Biochemist: What is the target, and what are we starting from?

Structural biologist: It is enterobactin synthase component D from Xanthomonas, and the binder is a 124-residue nanobody. Every structure and binding effect we discuss is a computed prediction rather than a measurement.

Biochemist: Here are the sequences, each numbered straight along its chain, with no antibody scheme.

Target: MQIATGNAREPIWPKTAVGSISHTHRLAMSAVAPADRWRGIGIDLEHLADPDAQAALRARVVNASELALLQTLHDAGDATLDALLTLVFSAKESLFKASFAVVGRYFDFSAEQVTGVNVAAGCLQLRLCESLCPSLPADHLCPVGFGWVDPQTVVTYRVW

Starting nanobody: QVQLVESGGGSVQAGGSLRLSCAASGSVSSLLAMAWFRQAPGKGREGVAVIYRGPIYADAVKGRFTISQDNAKNTLYLQMNSLKPEDTAMYYCAARSTFIDLDYLFDPEEYDYWGQGTQVTVSS

A model of the two together, with the target as the first chain:
């Protein structure tokens, strides 16, 4: 399997596998799973959002209810707000990537609602706000795992 | 195979507006990102705006340009308002059929399909 090294193209996965690849300017990752047991896998690497990127994330990726949840976690001391915004964006990307082969179309960030984040366990919960396909109906709960590769880089992952 | 054909370029005075169109045909259901890039004489191609799960803009055009998409017509649009002489460039439509990471949305090497370009000239 090929890891992208400045290449624009993602590998074409064999029919016996599902896979996902992600990279930043400095790091690259790939994940592969058997297609006979898994419908899809998504991974996403993200560098912590700077203030301009945070403004974009607030405008496009999260709604007021989600932002209120993240603010509560920040006020409780669970994580910094930049980390939480970056994490939610990354988790929504991982769900999108993991589900894309089955759904067959893109869907906006508004189709995904973060409903909980357990920072200590490295897991967050997304809920679907619309039916994407028969196996992913509205209100379906989609857990996404996460961890920090370094203090400024999060990885998220979903397999289903 | 995807074909992209731009239209709507032209000459306009500073402060004016233009609307660019990019008609996509072929295997368009496989496209995950569509974008506008531009290239001024003697410069490299630079990203202007991208639709990837929503619109994303380069800083130089925020608030002045609007990217949008009509999925029924498989057409990408760029509404350009408050044009400046520095917006003068050949504008290209680009598309990608695989996932793209946020850091690379404005990297022309990450795009698989390109149109021929349409010239935009803004006189002072």
């Amino acid at each position: 399997m090929q890891i992208a090294t400045g290449n624009a193209r993602e590998p074409i996965w064999p029919k016996t596998a599902v896979g996902s690849i992600s990279h930043t300017h400095r790091l690259a990752m790939s994940a592969v799973a058997p297609a006979d047991r898994w419908r899809g896998i998504g991974i996403d690497l993200e560098h912590l959002a700077d203030p301009d990127a945070q403004a974009a994330l607030r405008a496009r990726v999260v709604n007021a209810s989600e932002l209120a949840l993240l603010q509560t976690l920040h006020d409780a001391g669970d994580a910094t707000l930049d980390a939480l915004l970056t994490l939610v964006f990354s988790a929504k990307e991982s769900l999108f990537k993991a589900s894309f082969a089955v759904v067959g179309r893109y869907f906006d960030f508004s189709a995904e609602q973060v409903t909980g984040v357990n920072v200590a366990a490295g897991c967050l919960q997304l809920r679907l706000c619309e039916s994407l396909c028969p196996s992913l109906p509205a209100d379906h709960l989609c857990p996404v795992g996460f961890g920090w590769v370094d203090p400024q880089t999060v990885v998220t992952y979903r397999v289903w | 195979q995807v074909q992209l054909v731009e239209s709507g370029g032209g000459s306009v005075q500073a402060g004016g507006s233009l609307r660019l169109s990019c008609a996509a045909s072929g295997s368009v259901s496989s496209l995950l990102a569509m974008a506008w890039f531009r290239q001024a004489p003697g410069k490299g191609r630079e990203g202007v705006a991208v639709i990837y799960r929503g619109p994303i803009y380069a800083d130089a055009v925020k608030g002045r340009f609007t990217i949008s998409q009509d999925n029924a017509k498989n057409t990408l649009y760029l509404q350009m308002n408050s044009l400046k002489p520095e917006d003068t460039a050949m504008y290209y439509c680009a598309a990608r059929s695989t996932f793209i990471d946020l850091d690379y949305l404005f990297d022309p090497e990450e795009y698989d399909y390109w149109g021929q370009g349409t010239q935009v000239t803004v006189s002072s």

What does the site look like?

Structural biologist: The target's helices contribute Arg60, Glu93, Lys97 and the aromatic Phe89, Phe96, Phe100 and Phe109. Its strands supply His23 and Glu46, and its loops add Arg9, Thr24, His25, Tyr106 and Asp108, among others.

Biochemist: Each round is compared with the best design so far, the template. Round one makes Arg53Lys in CDR2. What does the arginine touch, and what happens?

Structural biologist: The starting nanobody cannot be placed reliably on the target, so its contacts are unknown. Predicted binding is weaker with lysine. That variant has no dependable placement either, leaving the loss unexplained.

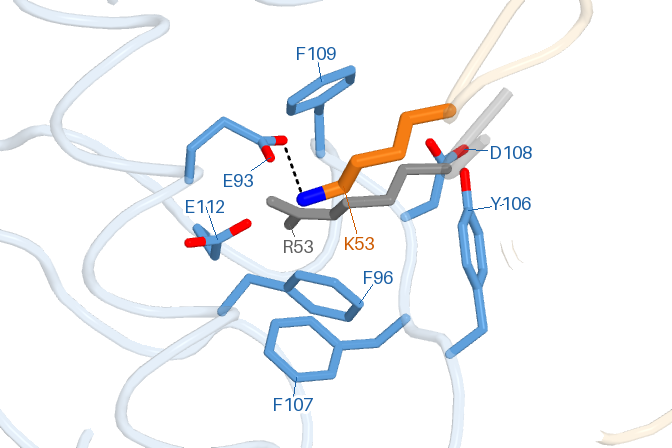
Arg53Lys near target Glu93, Phe96 and Glu112, with the old side chain gray, the new one orange and target residues blue. Dashes in these pictures mark polar contacts in a single prediction; the description keeps to bonds found in a majority of the models.

Biochemist: Round two is Asp103Leu in CDR3, again with the old contacts unknown. How does it fare?

Structural biologist: It is about as likely to bind, by the model. The leucine rests against target Phe89, but this hydrophobic contact brings no evident benefit, and Asp103 stays.

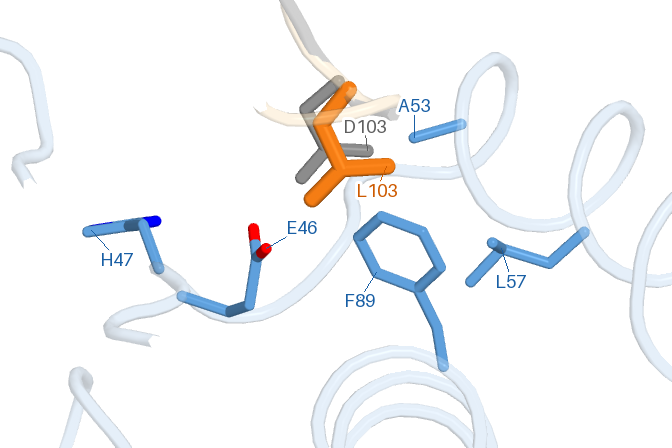
Asp103Leu near target Glu46, Leu57 and Phe89, with the old binder overlaid on the new pose.

Biochemist: And Thr98Gly, at another CDR3 residue whose partners are uncertain?

Structural biologist: Predicted binding is essentially unchanged. The nanobody's position remains unresolved, so we learn little about the threonine, which is retained.

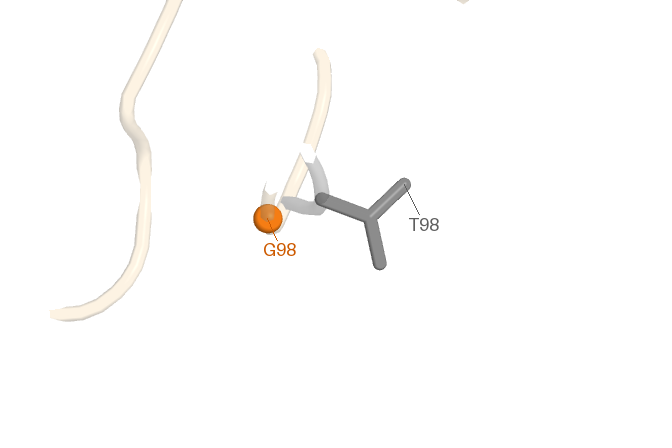
Thr98Gly, with the old binder overlaid on the new pose and no target residue near enough to draw.

Biochemist: Round four combines Tyr57Leu in CDR2 with Asp101Gly in CDR3, still without known starting contacts. What follows?

Structural biologist: This design is more likely to bind, by the model, and becomes the template. It now has a defined position, with binder Leu57 grazing target Arg60 and Gly101 grazing target Glu46. Removing an aspartate near that glutamate may relieve repulsion, but neither change can be credited alone.

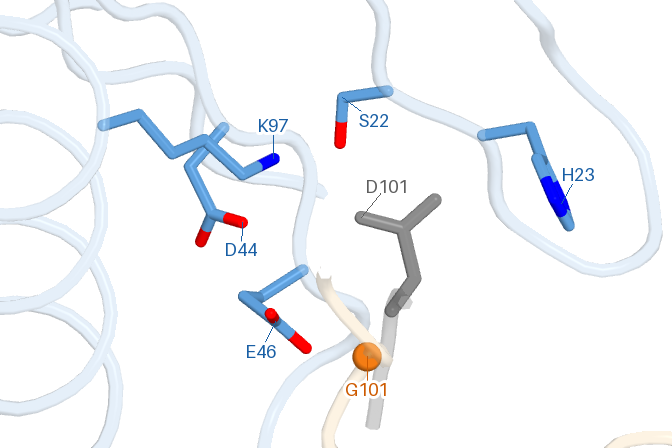
Asp101Gly with target His23, Asp44, Glu46 and Lys97.

Biochemist: In this template, Tyr52 of CDR2 lies against target Glu93 and hydrogen-bonds to it. What does Tyr52Ser do?

Structural biologist: It weakens predicted binding, and the placement becomes uncertain again. Serine has a hydroxyl too, but probably lacks the reach and packing surface that the ring provides.

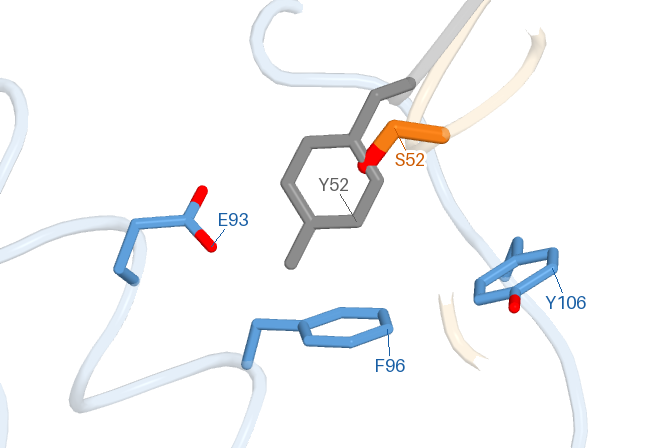
Tyr52Ser with target Glu93, Phe96 and Tyr106.

Biochemist: Round six is Tyr104Leu in CDR3. The tyrosine sits against target His23, Thr24 and His25, hydrogen-bonding to His23 and to the backbone of the other two. The result?

Structural biologist: Predicted binding is stronger, so Leu104 is carried forward. It covers the same three residues without those hydrogen bonds, while binder Glu110 gains one to target His23. This suggests that nonpolar packing matters more here than the hydroxyl, whose bonds may not repay the cost of leaving water.

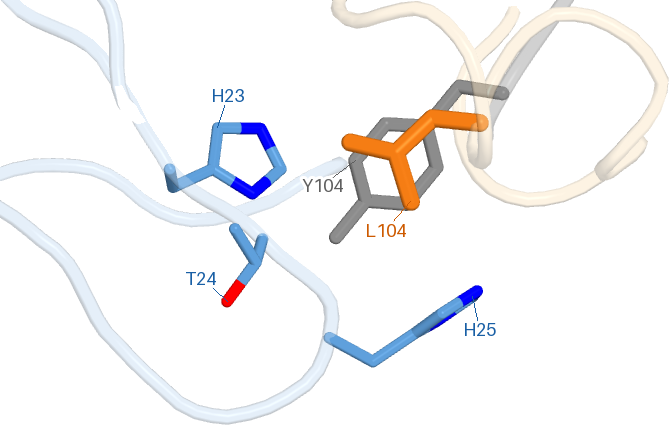
Tyr104Leu with target His23, Thr24 and His25.

Biochemist: Binder Tyr52 still has its packing and hydrogen bond with target Glu93. What about Tyr52Gln?

Structural biologist: By the model, that design is far less likely to bind, and no trustworthy arrangement emerges. Glutamine can donate hydrogen bonds but is flexible. Together with serine, it suggests that the position needs a rigid ring presenting the donor.

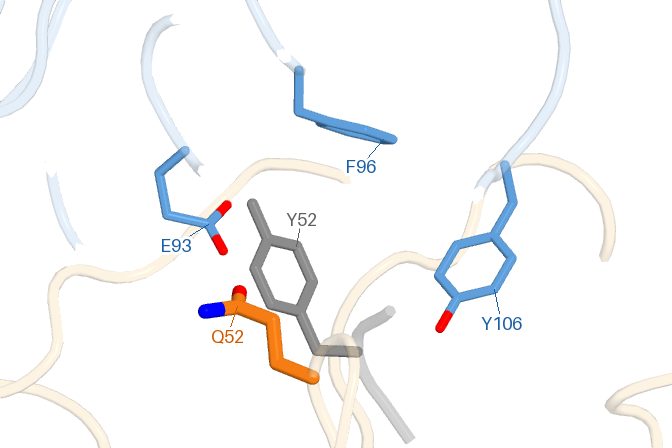
Tyr52Gln with target Glu93, Phe96 and Tyr106.

Biochemist: Round eight pairs Gly54Ala in CDR2 with Ile100Trp in CDR3. The glycine brushes target Arg60 and Asp108, and the isoleucine just reaches target Glu93. How do they do?

Structural biologist: The pair gives weaker predicted binding. Ala54 meets target Phe109, while Trp100 only skims target Glu46, Phe89 and Glu93. Binder Leu32 and Asp103 pick up target Tyr106 and His25, respectively, but binder Phe99 loses target Phe100. That lost aromatic contact may matter, though either change could be responsible.

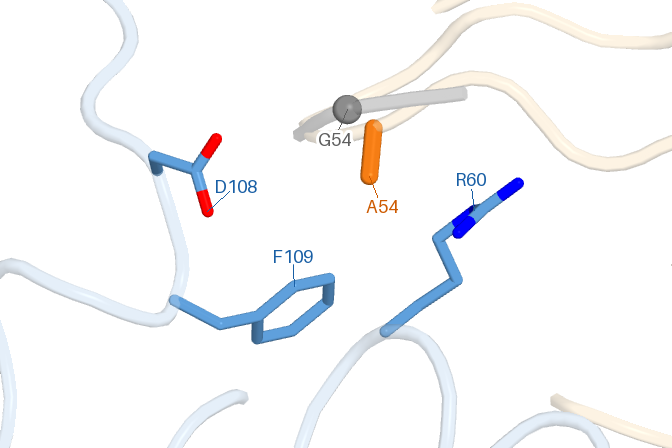
Gly54Ala with target Arg60, Asp108 and Phe109.

Biochemist: Glu110Val changes the CDR3 residue that hydrogen-bonds to target His23. What is the effect?

Structural biologist: The nanobody is less likely to bind, by the model. Valine makes only glancing contact with target Arg9, and binder Leu104 loses its packing against target Thr24. A short nonpolar side chain seems poorly suited to these polar, basic neighbours.

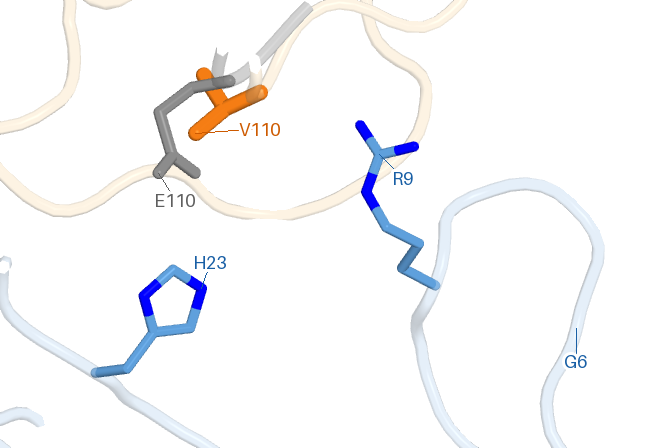
Glu110Val with target Gly6, Arg9 and His23.

Biochemist: And Glu110Gln, starting from that same bond to target His23?

Structural biologist: Here too, predicted binding is weaker. Glutamine lightly contacts target Arg9 and His23 without the hydrogen bond. Since it nearly matches glutamate in size, the negative charge is probably what both replacements lack. Glu110 stays.

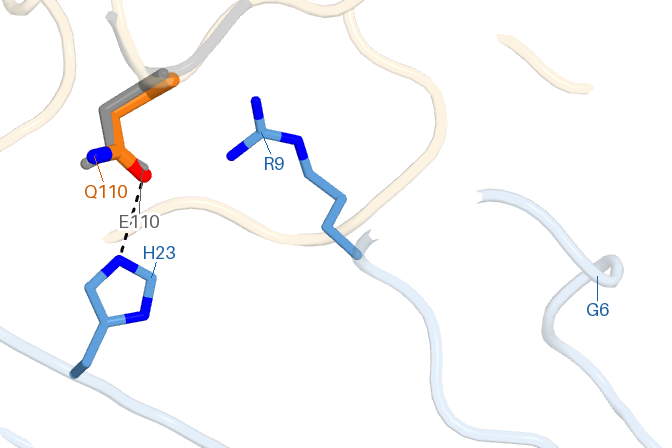
Glu110Gln with target Gly6, Arg9 and His23.

Biochemist: Round eleven makes Arg96Lys and Phe99Arg in CDR3. Arg96 grazes target His23, while Phe99 nestles against target Phe96, Lys97 and Phe100. What happens?

Structural biologist: Predicted binding weakens. The nanobody shifts, Lys96 has no consistent partner, and Arg99 forms a salt bridge with target Glu46. New contacts appear at target Tyr106, Phe109 and Arg60, but binder Leu32 leaves target Phe100. Even separating binder Asp59 from the like-charged target Asp52 does not compensate. Losing the ring from the aromatic patch is a plausible cause, though the two changes are not tested separately.

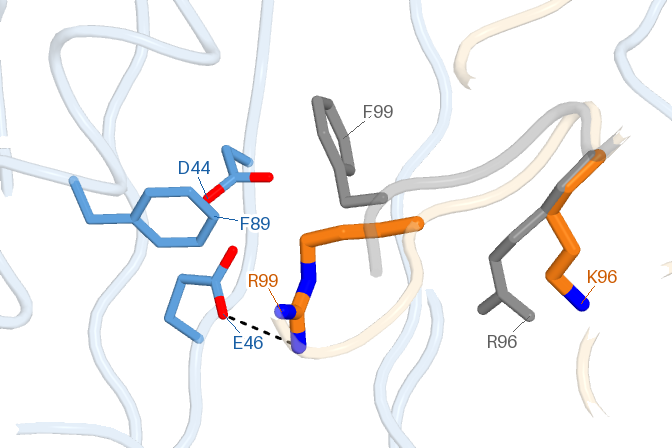
Phe99Arg and Arg96Lys with target Asp44, Glu46 and Phe89, the old binder overlaid on the new pose.

Biochemist: Binder Gly101 makes only light contact with target Glu46. What comes of Gly101Asn?

Structural biologist: There is little difference in predicted binding, so glycine remains. Asparagine leans on target Glu46 and hydrogen-bonds to target Ser22, Asp44, Glu46 and the Leu45 backbone. Those bonds may simply replace ones to water.

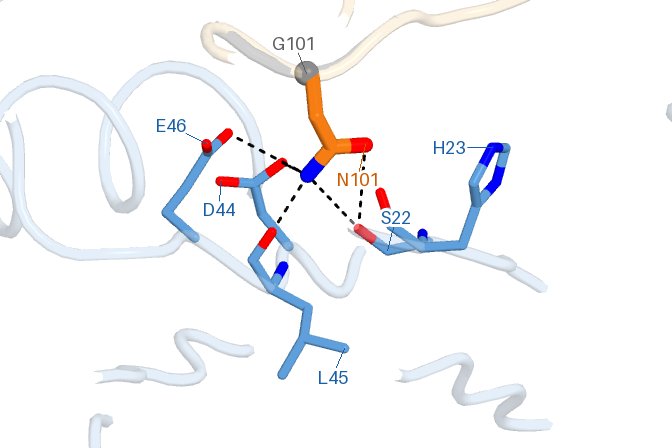
Gly101Asn with target Ser22, Asp44, Leu45 and Glu46.

Biochemist: Round thirteen is Leu104Phe, where the leucine lies across target His23, Thr24 and His25. How does it compare?

Structural biologist: It is more likely to bind, by the model, and is the new template. Phenylalanine covers the same residues. Binder Arg53 gains packing against target Asp108 and a backbone-to-backbone hydrogen bond with target Phe109, although binder Glu110 loses its bond to target His23. A flat ring may fit the histidines well without tyrosine's hydroxyl to accommodate.

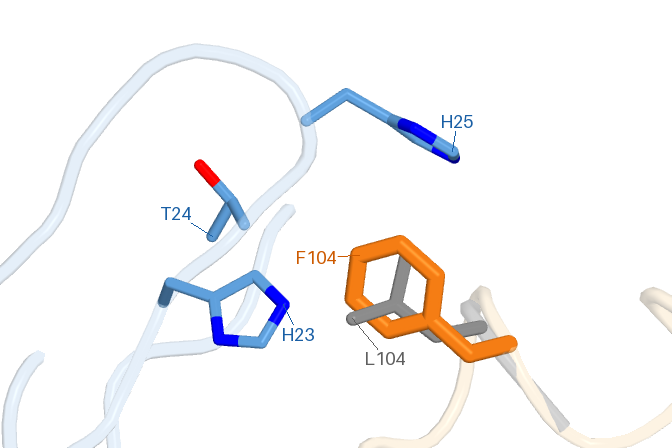
Leu104Phe with target His23, Thr24 and His25.

Biochemist: With phenylalanine now on that stretch, what does Phe104Ile give?

Structural biologist: Weaker predicted binding. Isoleucine reaches the same residues, and binder Asp103 adds packing and hydrogen bonds with target His25, but binder Arg53 loses its newly gained contacts. The branched shape may seat the nanobody less well than the ring does.

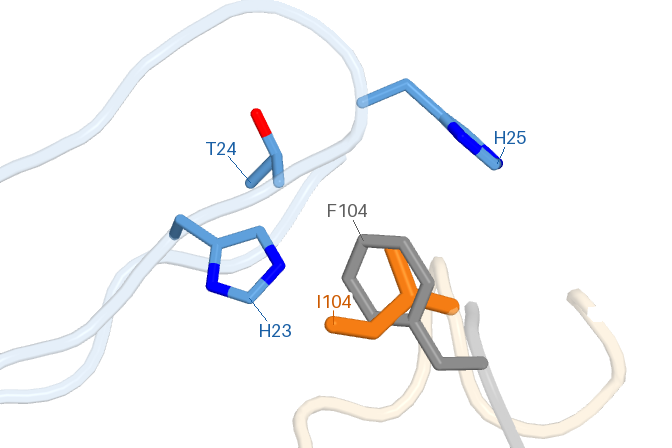
Phe104Ile with target His23, Thr24 and His25.

Biochemist: And Phe104Pro, from the same template and contacts?

Structural biologist: Predicted binding is much weaker. Proline makes no lasting contact, and the nanobody moves. The backbones of binder Leu31 and Leu32 bond to target Tyr106, but CDR2 loses contacts with target Arg60, Asp108 and Phe109, and binder Asp103 approaches the like-charged target Asp50. Proline probably both removes the packing surface and distorts the loop.

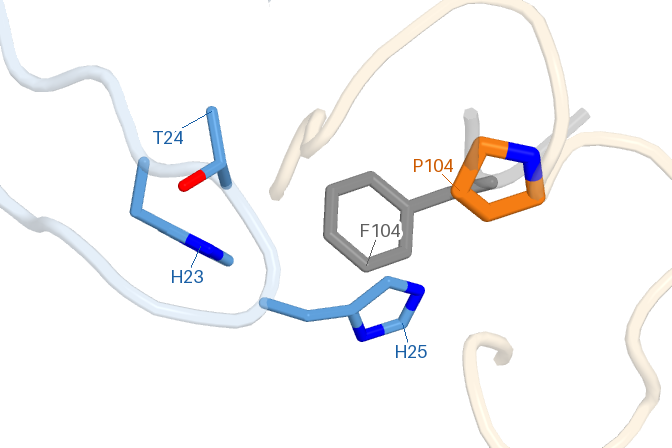
Phe104Pro with target His23, Thr24 and His25.

Biochemist: Round sixteen is Pro55Gln in CDR2. The proline rests on target Arg60 and hydrogen-bonds to it through its backbone. What is the outcome?

Structural biologist: By the model, this design is far more likely to bind, and it becomes the template. Gln55 lies against target Arg60, Asp108 and Phe109 and hydrogen-bonds to Asp108. Binder Tyr52 gains target Phe109, binder Lys62 forms a salt bridge with target Asp52, and binder Leu32 trades target Phe100 for Phe96. Binder Arg53 gives up its packing against target Asp108 and its bond to the target Lys92 backbone. Glutamine's polar reach and a freer backbone may both help the loop settle.

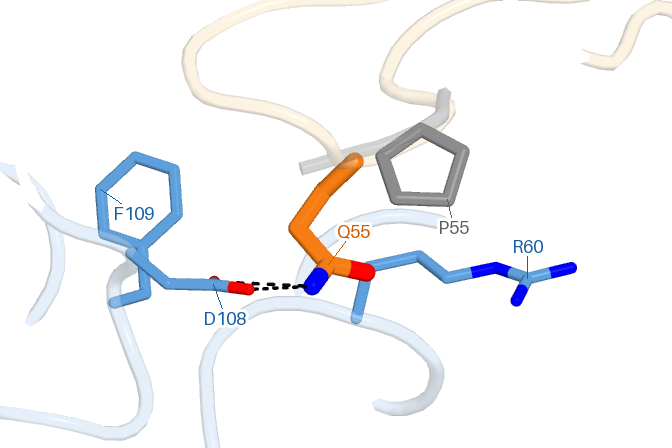
Pro55Gln with target Arg60, Asp108 and Phe109.

Biochemist: Next door, binder Gly54 now brushes target Tyr106. What about Gly54Ser?

Structural biologist: Predicted binding stays about level, and the template keeps glycine. Serine hydrogen-bonds to target Tyr106, but the cost of shedding water or restricting the backbone may cancel that gain.

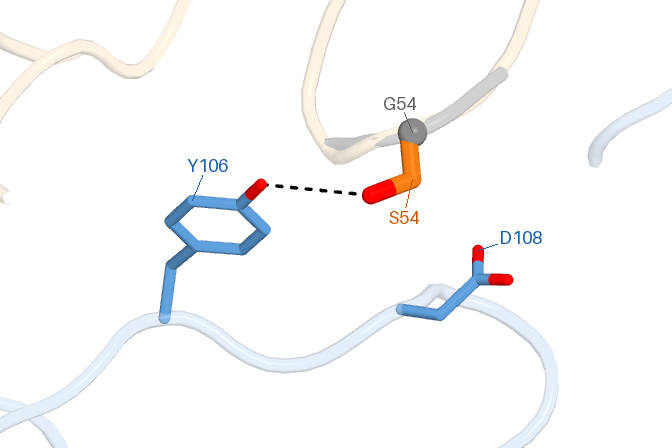
Gly54Ser with target Tyr106 and Asp108.

Biochemist: Which design comes out best overall?

Structural biologist: The one from round sixteen, carrying Pro55Gln, Tyr57Leu, Asp101Gly and Tyr104Phe. Its predicted binding is far stronger than the starting nanobody's, and its interface is modelled with confidence.

Final nanobody: QVQLVESGGGSVQAGGSLRLSCAASGSVSSLLAMAWFRQAPGKGREGVAVIYRGQILADAVKGRFTISQDNAKNTLYLQMNSLKPEDTAMYYCAARSTFIGLDFLFDPEEYDYWGQGTQVTVSS

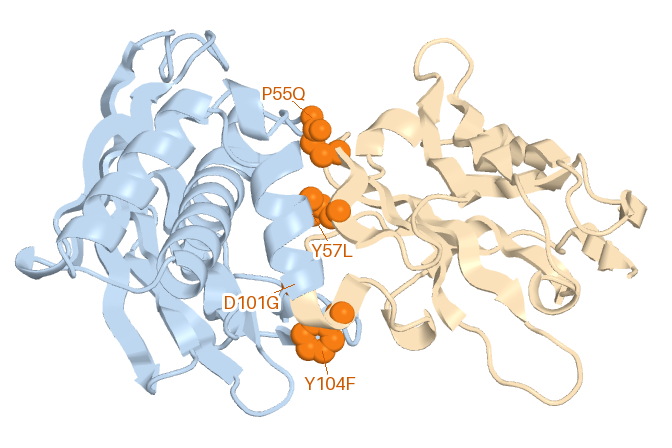
The whole final complex, with the target pale blue, the binder pale orange and side chains that differ from the start as orange spheres.

Biochemist: So what does this target want from a binder?

Structural biologist: The predictions favor aromatic packing supported by complementary charges. In CDR3, they prefer Phe104 against target His23, Thr24 and His25, and retain Phe99 against target Phe96, Lys97 and Phe100, though Phe99 is never changed alone. They also prefer an acidic Glu110, which in the final design joins binder Asp112 in salt bridges to target Arg9.

In CDR2, they favor Tyr52, with its ring and hydrogen bond to target Glu93, and the long, polar Gln55 reaching target Asp108. Arg53, preferred over lysine in the starting design, ends up pairing with target Glu93 and Glu112.

They argue against serine or glutamine at binder position 52, neutral replacements at 110, and isoleucine or especially proline at 104. Glycine suffices at 54 and 101, where extra hydrogen bonds bring no clear predicted gain.